Client: The target is a deaminated base DNA N-glycosylase activity protein from unclassified Spounavirinae, possibly just one domain: MSNMKRARYQRPDKRNLKPLEVRVKGNRLTLTLGADDPKHLNDEYADKVAKTIAKRKGFRKNRGRDSVKVFGQNYLAQRTYYYER

The starting nanobody is: QVQLQESGGGLVQAGGSLRLSCVASGRVTSSDLMVWFRQAPGKERKFVAAIGELGTLYAESVKGRFTISRDNAKNTVHLQMNSLKPEDTAVYYCHSRELGGGSGYWGKGTQVTVSS

Folding the sequences together gives this model.
Amino acid sequence: MSNMKRARYQRPDKRNLKPLEVRVKGNRLTLTLGADDPKHLNDEYADKVAKTIAKRKGFRKNRGRDSVKVFGQNYLAQRTYYYER
Amino acid sequence: QVQLQESGGGLVQAGGSLRLSCVASGRVTSSDLMVWFRQAPGKERKFVAAIGELGTLYAESVKGRFTISRDNAKNTVHLQMNSLKPEDTAVYYCHSRELGGGSGYWGKGTQVTVSS
């Protein structure tokens, strides 16, 4: 275990990461991204993807995000973001 | 309460196709995330494909071969599986998740067997 290979940087645009759901209720937007690797949701790139989508919809005020949630064992991971106008 | 019922599994030769369906009953909305998982004998359950209102996500091993789709009028999710390989052999499970991290529901599964 002490002789680990150096982790390779995977370019953000090659990651298997997609917006899956969005909901708008009045002043609030809720956005869920999915990935097949939870590390890709626990990364600044994912936050930037969420911000870009929210900003395009007119929601600029970041109101936080949930922890990364994982389902199964080669898994669907998801993260939910909250925005306001 | 939600109940999920998968169908469309069976025996097929490598290179063939199958179309799975998952019919949801109860209070499932179009904003629920619908997911296919599969489980081979002696192995753990693996993600296959997910569909939400905004988009889809596929496991790398099925990209280009499988297509997930939704028919909201029938509360049904489909998995079109093309170019099937023996390693696709598994029980396929439908899973429904509420947006915002609520509890989910699992179907009972449908067997897919791909022979060489």

Consultant: All the structures and binding outcomes here are computed, not measured.

Client: Numbering each chain sequentially, what does the binder mutation A50I do?

Consultant: It underperforms the starting design in silico. In CDR2, Ala50 rests against target Leu76, and isoleucine reaches Leu20 as well. However, binder Phe47 loses its contact with target Asp36 and its backbone hydrogen bond to Asn74, suggesting that the added bulk displaces the neighbouring framework.

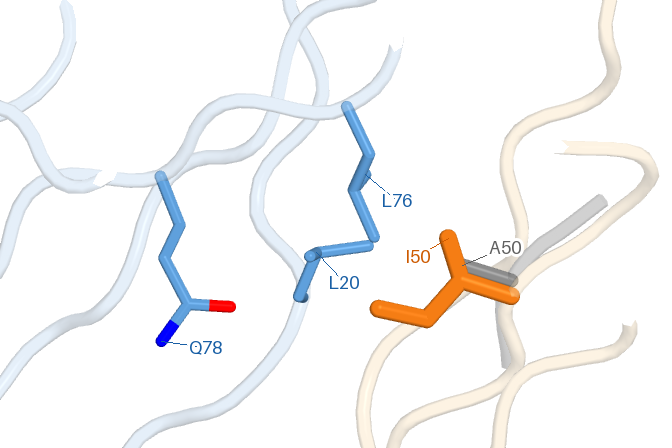
A50I beside target Leu20, Leu76 and Gln78, with the old side chain gray, the new one orange and target residues blue. Each close-up shows one of several predicted models, with close polar atoms joined by dashes; some don't hold up in repeat predictions, and the text doesn't count them.

Client: What about R97Q in CDR3?

Consultant: This mutant outperforms the start in silico and becomes the running best. Glutamine keeps arginine's contact with target Phe71 and adds a hydrogen bond to Gln78. Binder Leu99 gains target Thr30, while binder Phe47 leaves Asp36. A shorter, neutral side chain may sit more comfortably near the target's Lys69.

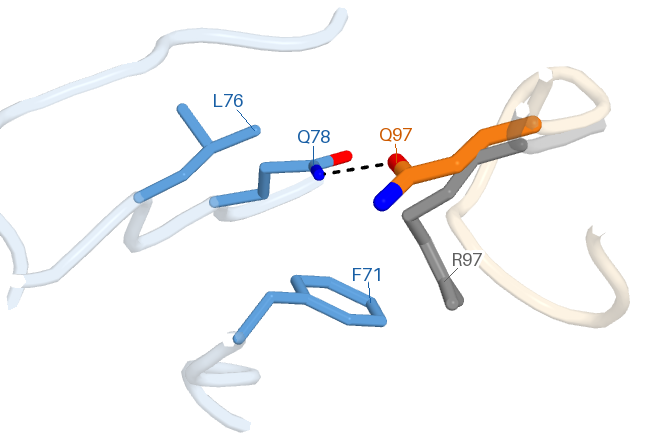
R97Q with target Phe71, Leu76 and Gln78.

Client: And G52A, L57F and G100R together?

Consultant: In silico they outperform the running best, and all three are kept. In CDR2, Ala52 settles against target Leu20, which glycine only brushed. Phe57 retains leucine's contacts with target Asn16, Lys18, Gly34 and Ala35, and extends to the hydrophobic Leu20 and Leu76.

In CDR3, Gly100 offered little. Arg100 forms a salt bridge with target Glu21, hydrogen-bonds to Thr32, bonds through its backbone to Gln78 and lies against Thr80, although the positive Arg23 is close. The pose also shifts, with binder Leu33 trading target Leu20 for Phe71 and Tyr75, so no single mutation can take the credit.

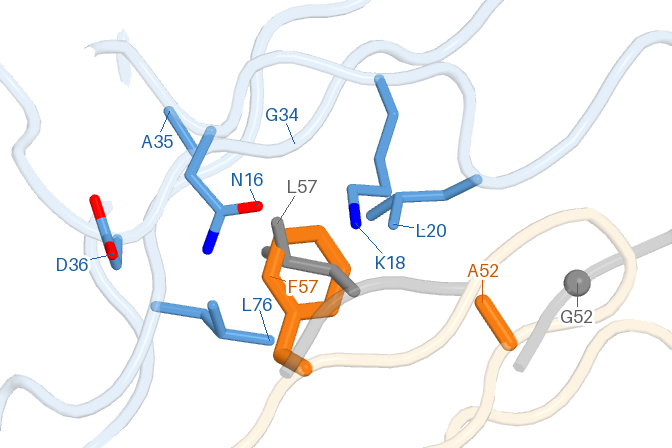
L57F and G52A among target Asn16, Lys18, Leu20, Gly34, Ala35, Asp36 and Leu76.

Client: How do S31I, L33V and A52I fare?

Consultant: They underperform heavily in silico, and no reliable pose emerges. In CDR1, isoleucine cannot make Ser31's side-chain hydrogen bond to target Glu21, and valine shortens the reach of Leu33 toward Phe71, Tyr75 and Leu76. Binder Ile52 might also crowd target Leu20.

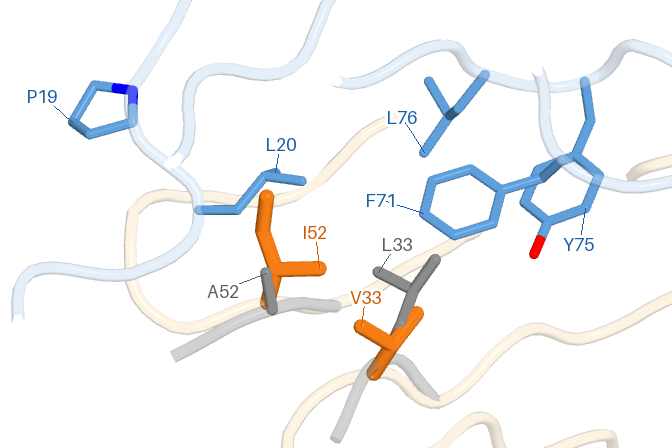
L33V and A52I, overlaid on the earlier pose, with target Pro19, Leu20, Phe71, Tyr75 and Leu76.

Client: Suppose the mutations are T56E, L99W and R100S.

Consultant: The mutant underperforms by a wide margin in silico, with no dependable placement. Serine gives up Arg100's salt bridge, and tryptophan may be too large where Leu99 meets target Leu20 and Glu21. Binder Thr56 bonds to target Lys18 through its backbone, so glutamate's effect is harder to judge.

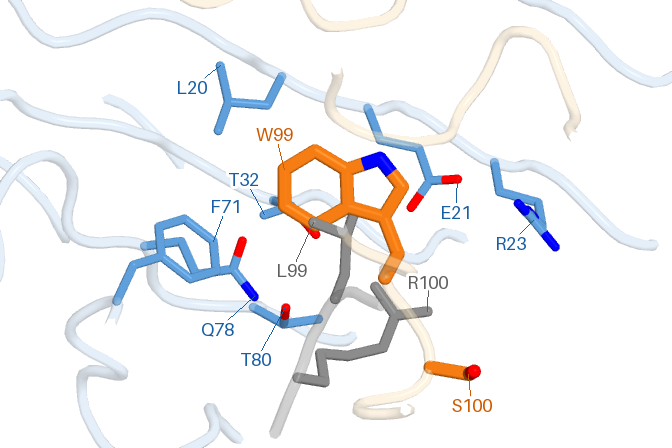
L99W and R100S near target Leu20, Glu21, Arg23, Thr32, Phe71, Gln78 and Thr80.

Client: What happens with S31Y, E53H and F57H?

Consultant: They badly underperform the running best in silico, leaving the pose uncertain. Histidine at 53 removes a negative charge near target Glu21, which looks helpful. But His57 is more polar than the phenylalanine covering target Leu20 and Leu76, and Tyr31 is far bulkier than the serine that bonds to Glu21. Either could outweigh that relief.

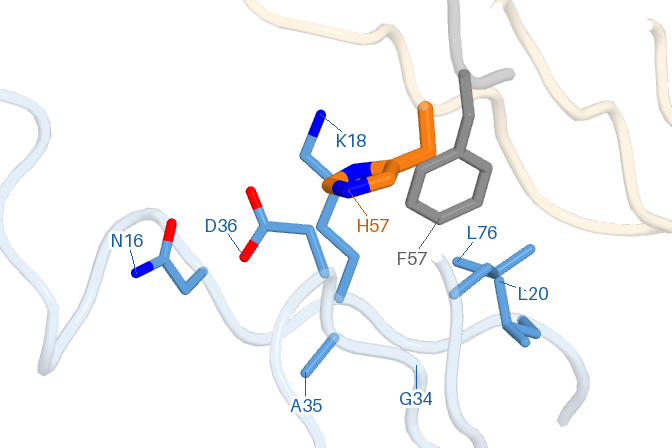
F57H with target Asn16, Lys18, Leu20, Gly34, Ala35, Asp36 and Leu76.

Client: And L33I, V35I and F57M?

Consultant: These also underperform severely in silico, without a trustworthy pose. Binder Leu33 and Val35 both meet target Tyr75, and Phe57 spreads across Leu20 and Leu76. All the replacements are hydrophobic, so shape may be the issue: altered branching, added bulk and a flexible chain in place of a flat ring.

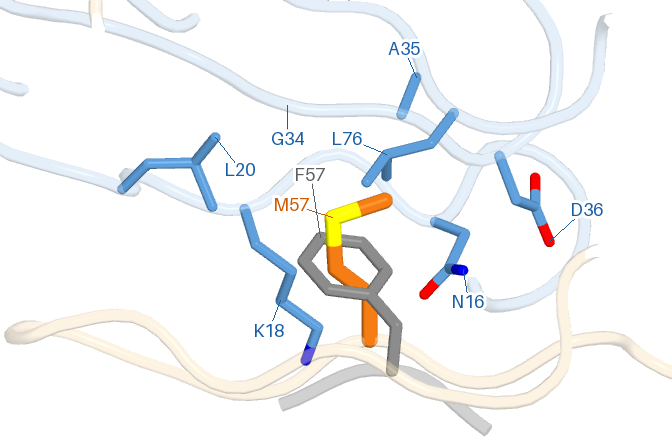
F57M amid target Asn16, Lys18, Leu20, Gly34, Ala35, Asp36 and Leu76.

Client: What does E98L do alone?

Consultant: It underperforms in silico. This CDR3 glutamate just grazes target Phe71, and leucine only skims Phe71 and Lys69. The backbone hydrogen bond to target Gln78 passes from binder Arg100 to Leu99, and Arg100 loses Thr80, so the cost may come from a rearranged loop.

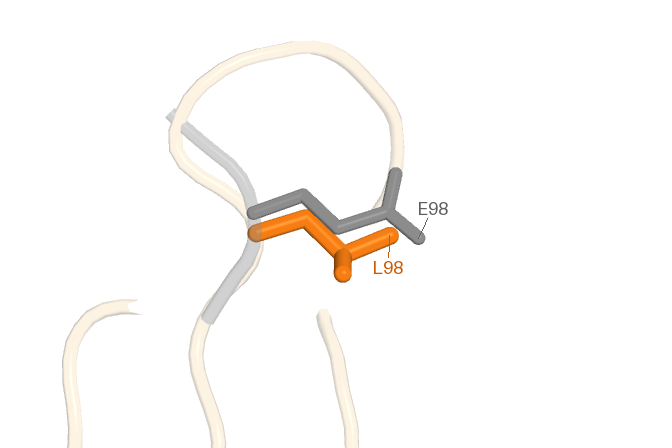
E98L, with no target residue near enough to draw.

Client: How about V28I, D32N and G102P?

Consultant: This mutant outperforms in silico and is carried forward. CDR1 positions 28 and 32 have no lasting target contact before or after, and Pro102 in CDR3 gains only a faint touch on target Lys69. Their neighbours change more: binder Ser30 now hydrogen-bonds to target Glu21 and the Gly101 backbone to Lys69, while Leu99 loses Glu21. Proline may stiffen its loop, and removing Asp32's charge may ease the approach to Glu21, but neither effect is isolated.

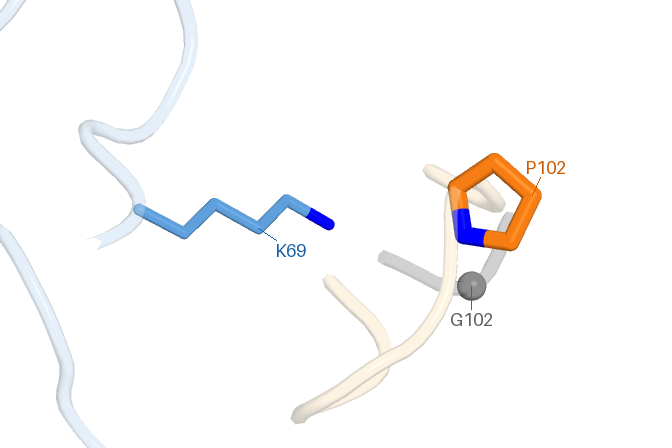
G102P next to target Lys69.

Client: What comes of L54W, G55Y and R100Y?

Consultant: They fall far short, underperforming in silico with no credible pose. Leu54 in CDR2 nestles along the target strand from Pro19 to Val22 and makes a backbone hydrogen bond with Leu20. Large rings at 54 and 55 could obstruct that pairing, while Tyr100 cannot form the salt bridge to target Glu21.

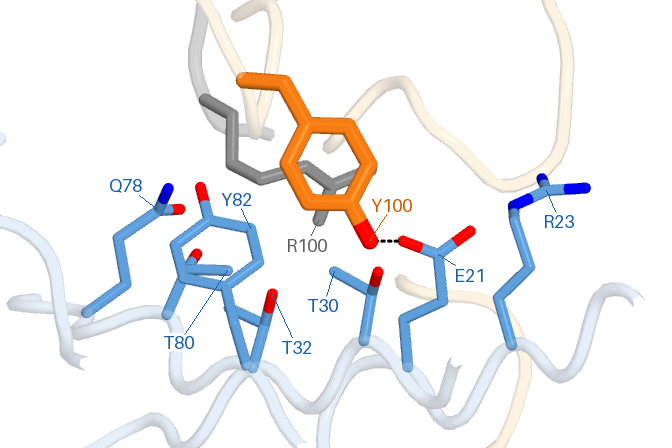
R100Y with target Glu21, Arg23, Thr30, Thr32, Gln78, Thr80 and Tyr82.

Client: And T29S, G55S and E98L?

Consultant: The mutant roughly matches the running best in silico and is not adopted. Ser55 improves on glycine's glancing contact, leaning on target Lys18 and hydrogen-bonding to the Pro19 backbone. Binder position 29 still has no stable contact, and Leu98 merely brushes target Phe71. Elsewhere, binder Leu99 regains Glu21, but Ser30 sits less snugly against it and Phe57 loses Ala35, so gains and losses may cancel.

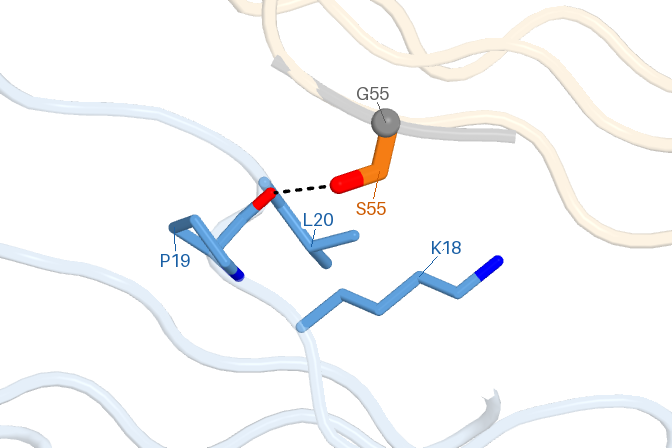
G55S alongside target Lys18, Pro19 and Leu20.

Client: What of E53K, L54F and L99F?

Consultant: In silico the trio underperforms sharply, and its placement is unresolved. Lys53 should complement target Glu21 better than glutamate does. However, both binder leucines contact target Leu20, and rigid rings may fit that spot poorly.

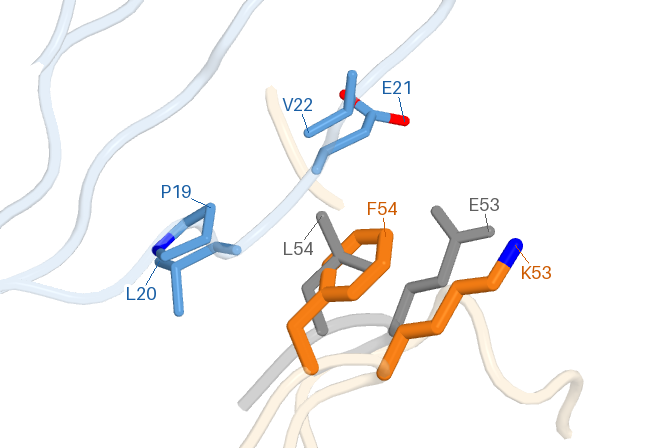
L54F and E53K with target Pro19, Leu20, Glu21 and Val22.

Client: How do E53P, Q97R and R100L compare?

Consultant: They underperform greatly in silico. Pro53 touches target Glu21 but loses the backbone hydrogen bond with Leu20, as fits a residue lacking an amide hydrogen. Arg97 keeps target Phe71 but brings positive charge near Lys69. Leu100 retains only Thr80, surrendering arginine's salt bridge and hydrogen bonds. Binder Ser30 also leaves target Glu21, and Leu33 leaves Tyr75.

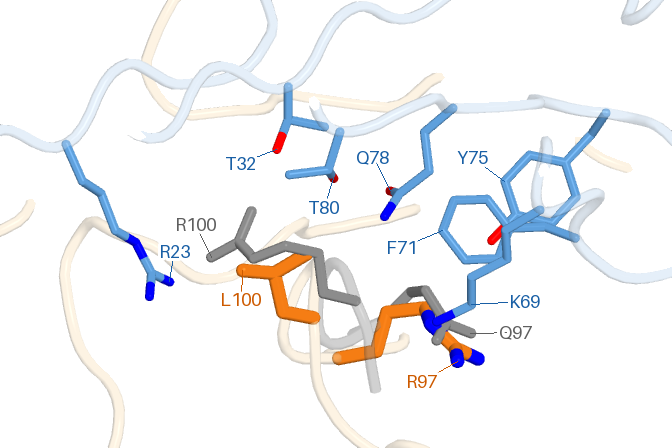
R100L and Q97R with target Arg23, Thr32, Lys69, Phe71, Tyr75, Gln78 and Thr80.

Client: What about L54T, G55S and L99F?

Consultant: This set underperforms by a long way in silico. Ser55 again engages target Lys18 and Pro19, and Phe99 adds Glu21 and Phe71 to leucine's contact with Leu20. But Thr54 loses its hold on the target strand, binder Glu53 loses its backbone bond to Leu20, and Ser30 leaves Glu21. The broken strand pairing is a plausible cause, though Phe99 may contribute.

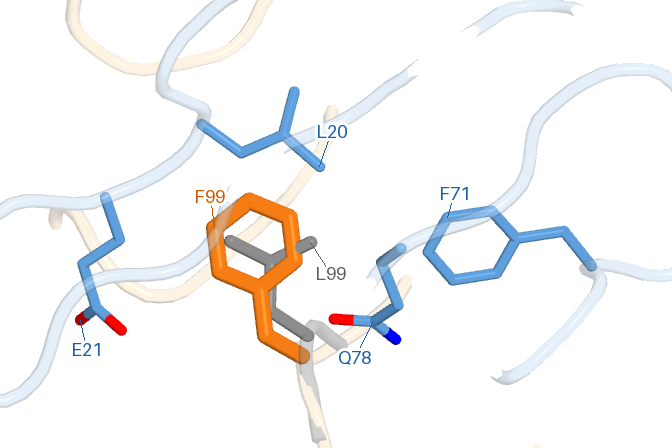
L99F with target Leu20, Glu21, Phe71 and Gln78.

Client: And A50G, L54Y and Q97P?

Consultant: The result is a large underperformance in silico, with no convincing pose. Binder Ala50 only grazed target Leu76, so glycine forfeits little contact. Tyr54 puts another ring where leucine fits the target strand, and Pro97 could distort CDR3 where glutamine meets target Phe71.

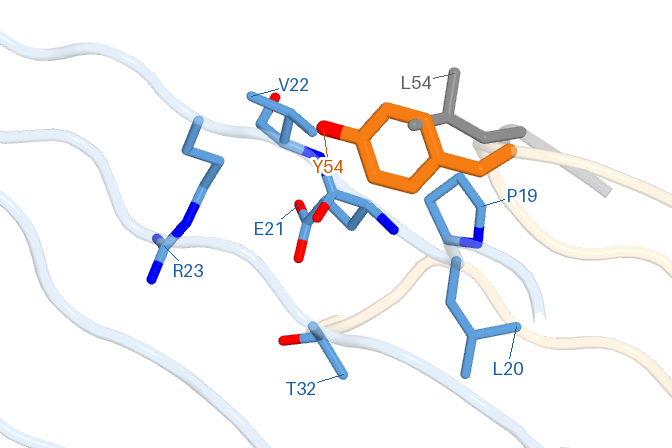
L54Y, superimposed on the earlier pose, with target Pro19, Leu20, Glu21, Val22, Arg23 and Thr32.

Client: What do E53K, Q97R and R100L give?

Consultant: They underperform the running best substantially in silico. Unlike proline, Lys53 preserves the backbone bond with target Leu20, and it removes the repulsion with Glu21. Yet Arg97 again sits near target Lys69, Leu100 keeps only Thr80, and binder Ser30 and Leu33 lose Glu21 and Tyr75 as before. That points toward the shared CDR3 pair, without separating the two.

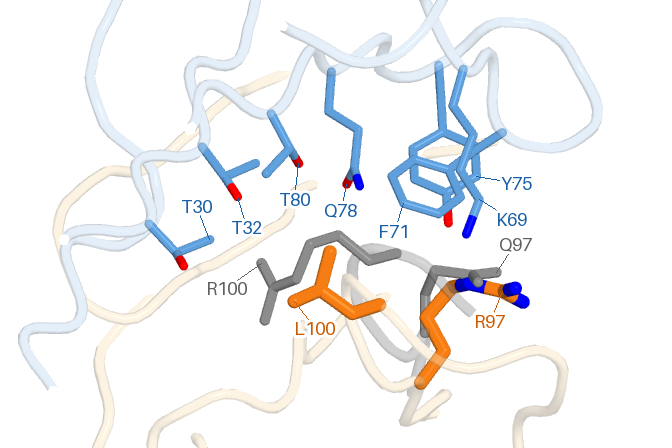
R100L and Q97R near target Thr30, Thr32, Lys69, Phe71, Tyr75, Gln78 and Thr80.

Client: Which design is best overall?

Consultant: The one carrying V28I, D32N, G52A, L57F, R97Q, G100R and G102P. It far outperforms the start in silico, with a confidently predicted interface: QVQLQESGGGLVQAGGSLRLSCVASGRITSSNLMVWFRQAPGKERKFVAAIAELGTFYAESVKGRFTISRDNAKNTVHLQMNSLKPEDTAVYYCHSQELRGPSGYWGKGTQVTVSS

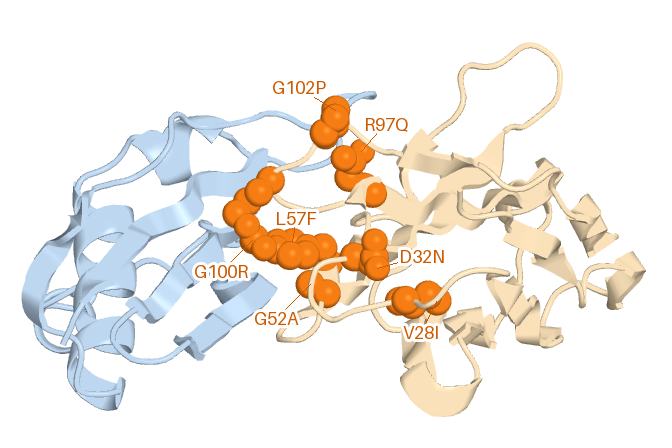
The final complex, with the target pale blue, the binder pale orange and side chains that differ from the start as orange spheres.

Client: So what does this target want from a binder?

Consultant: The predictions favor backbone pairing between binder positions 53 and 54 and target Leu20, with leucine at 54, alanine at 52, phenylalanine at 57 and leucine at 99 around it. They favor serines at 30 and 31 and arginine at 100 to engage target Glu21. Target Phe71, Tyr75 and Leu76 suit a hydrophobic face built from binder Leu33, Val35, Phe37 and Phe47, with neutral Gln97 beside Phe71.

They disfavor isoleucine at 50 and arginine at 97. Mutants that replace Leu54, Leu99 or Arg100 all fare much worse, though each carries other mutations too, so those warnings are less certain.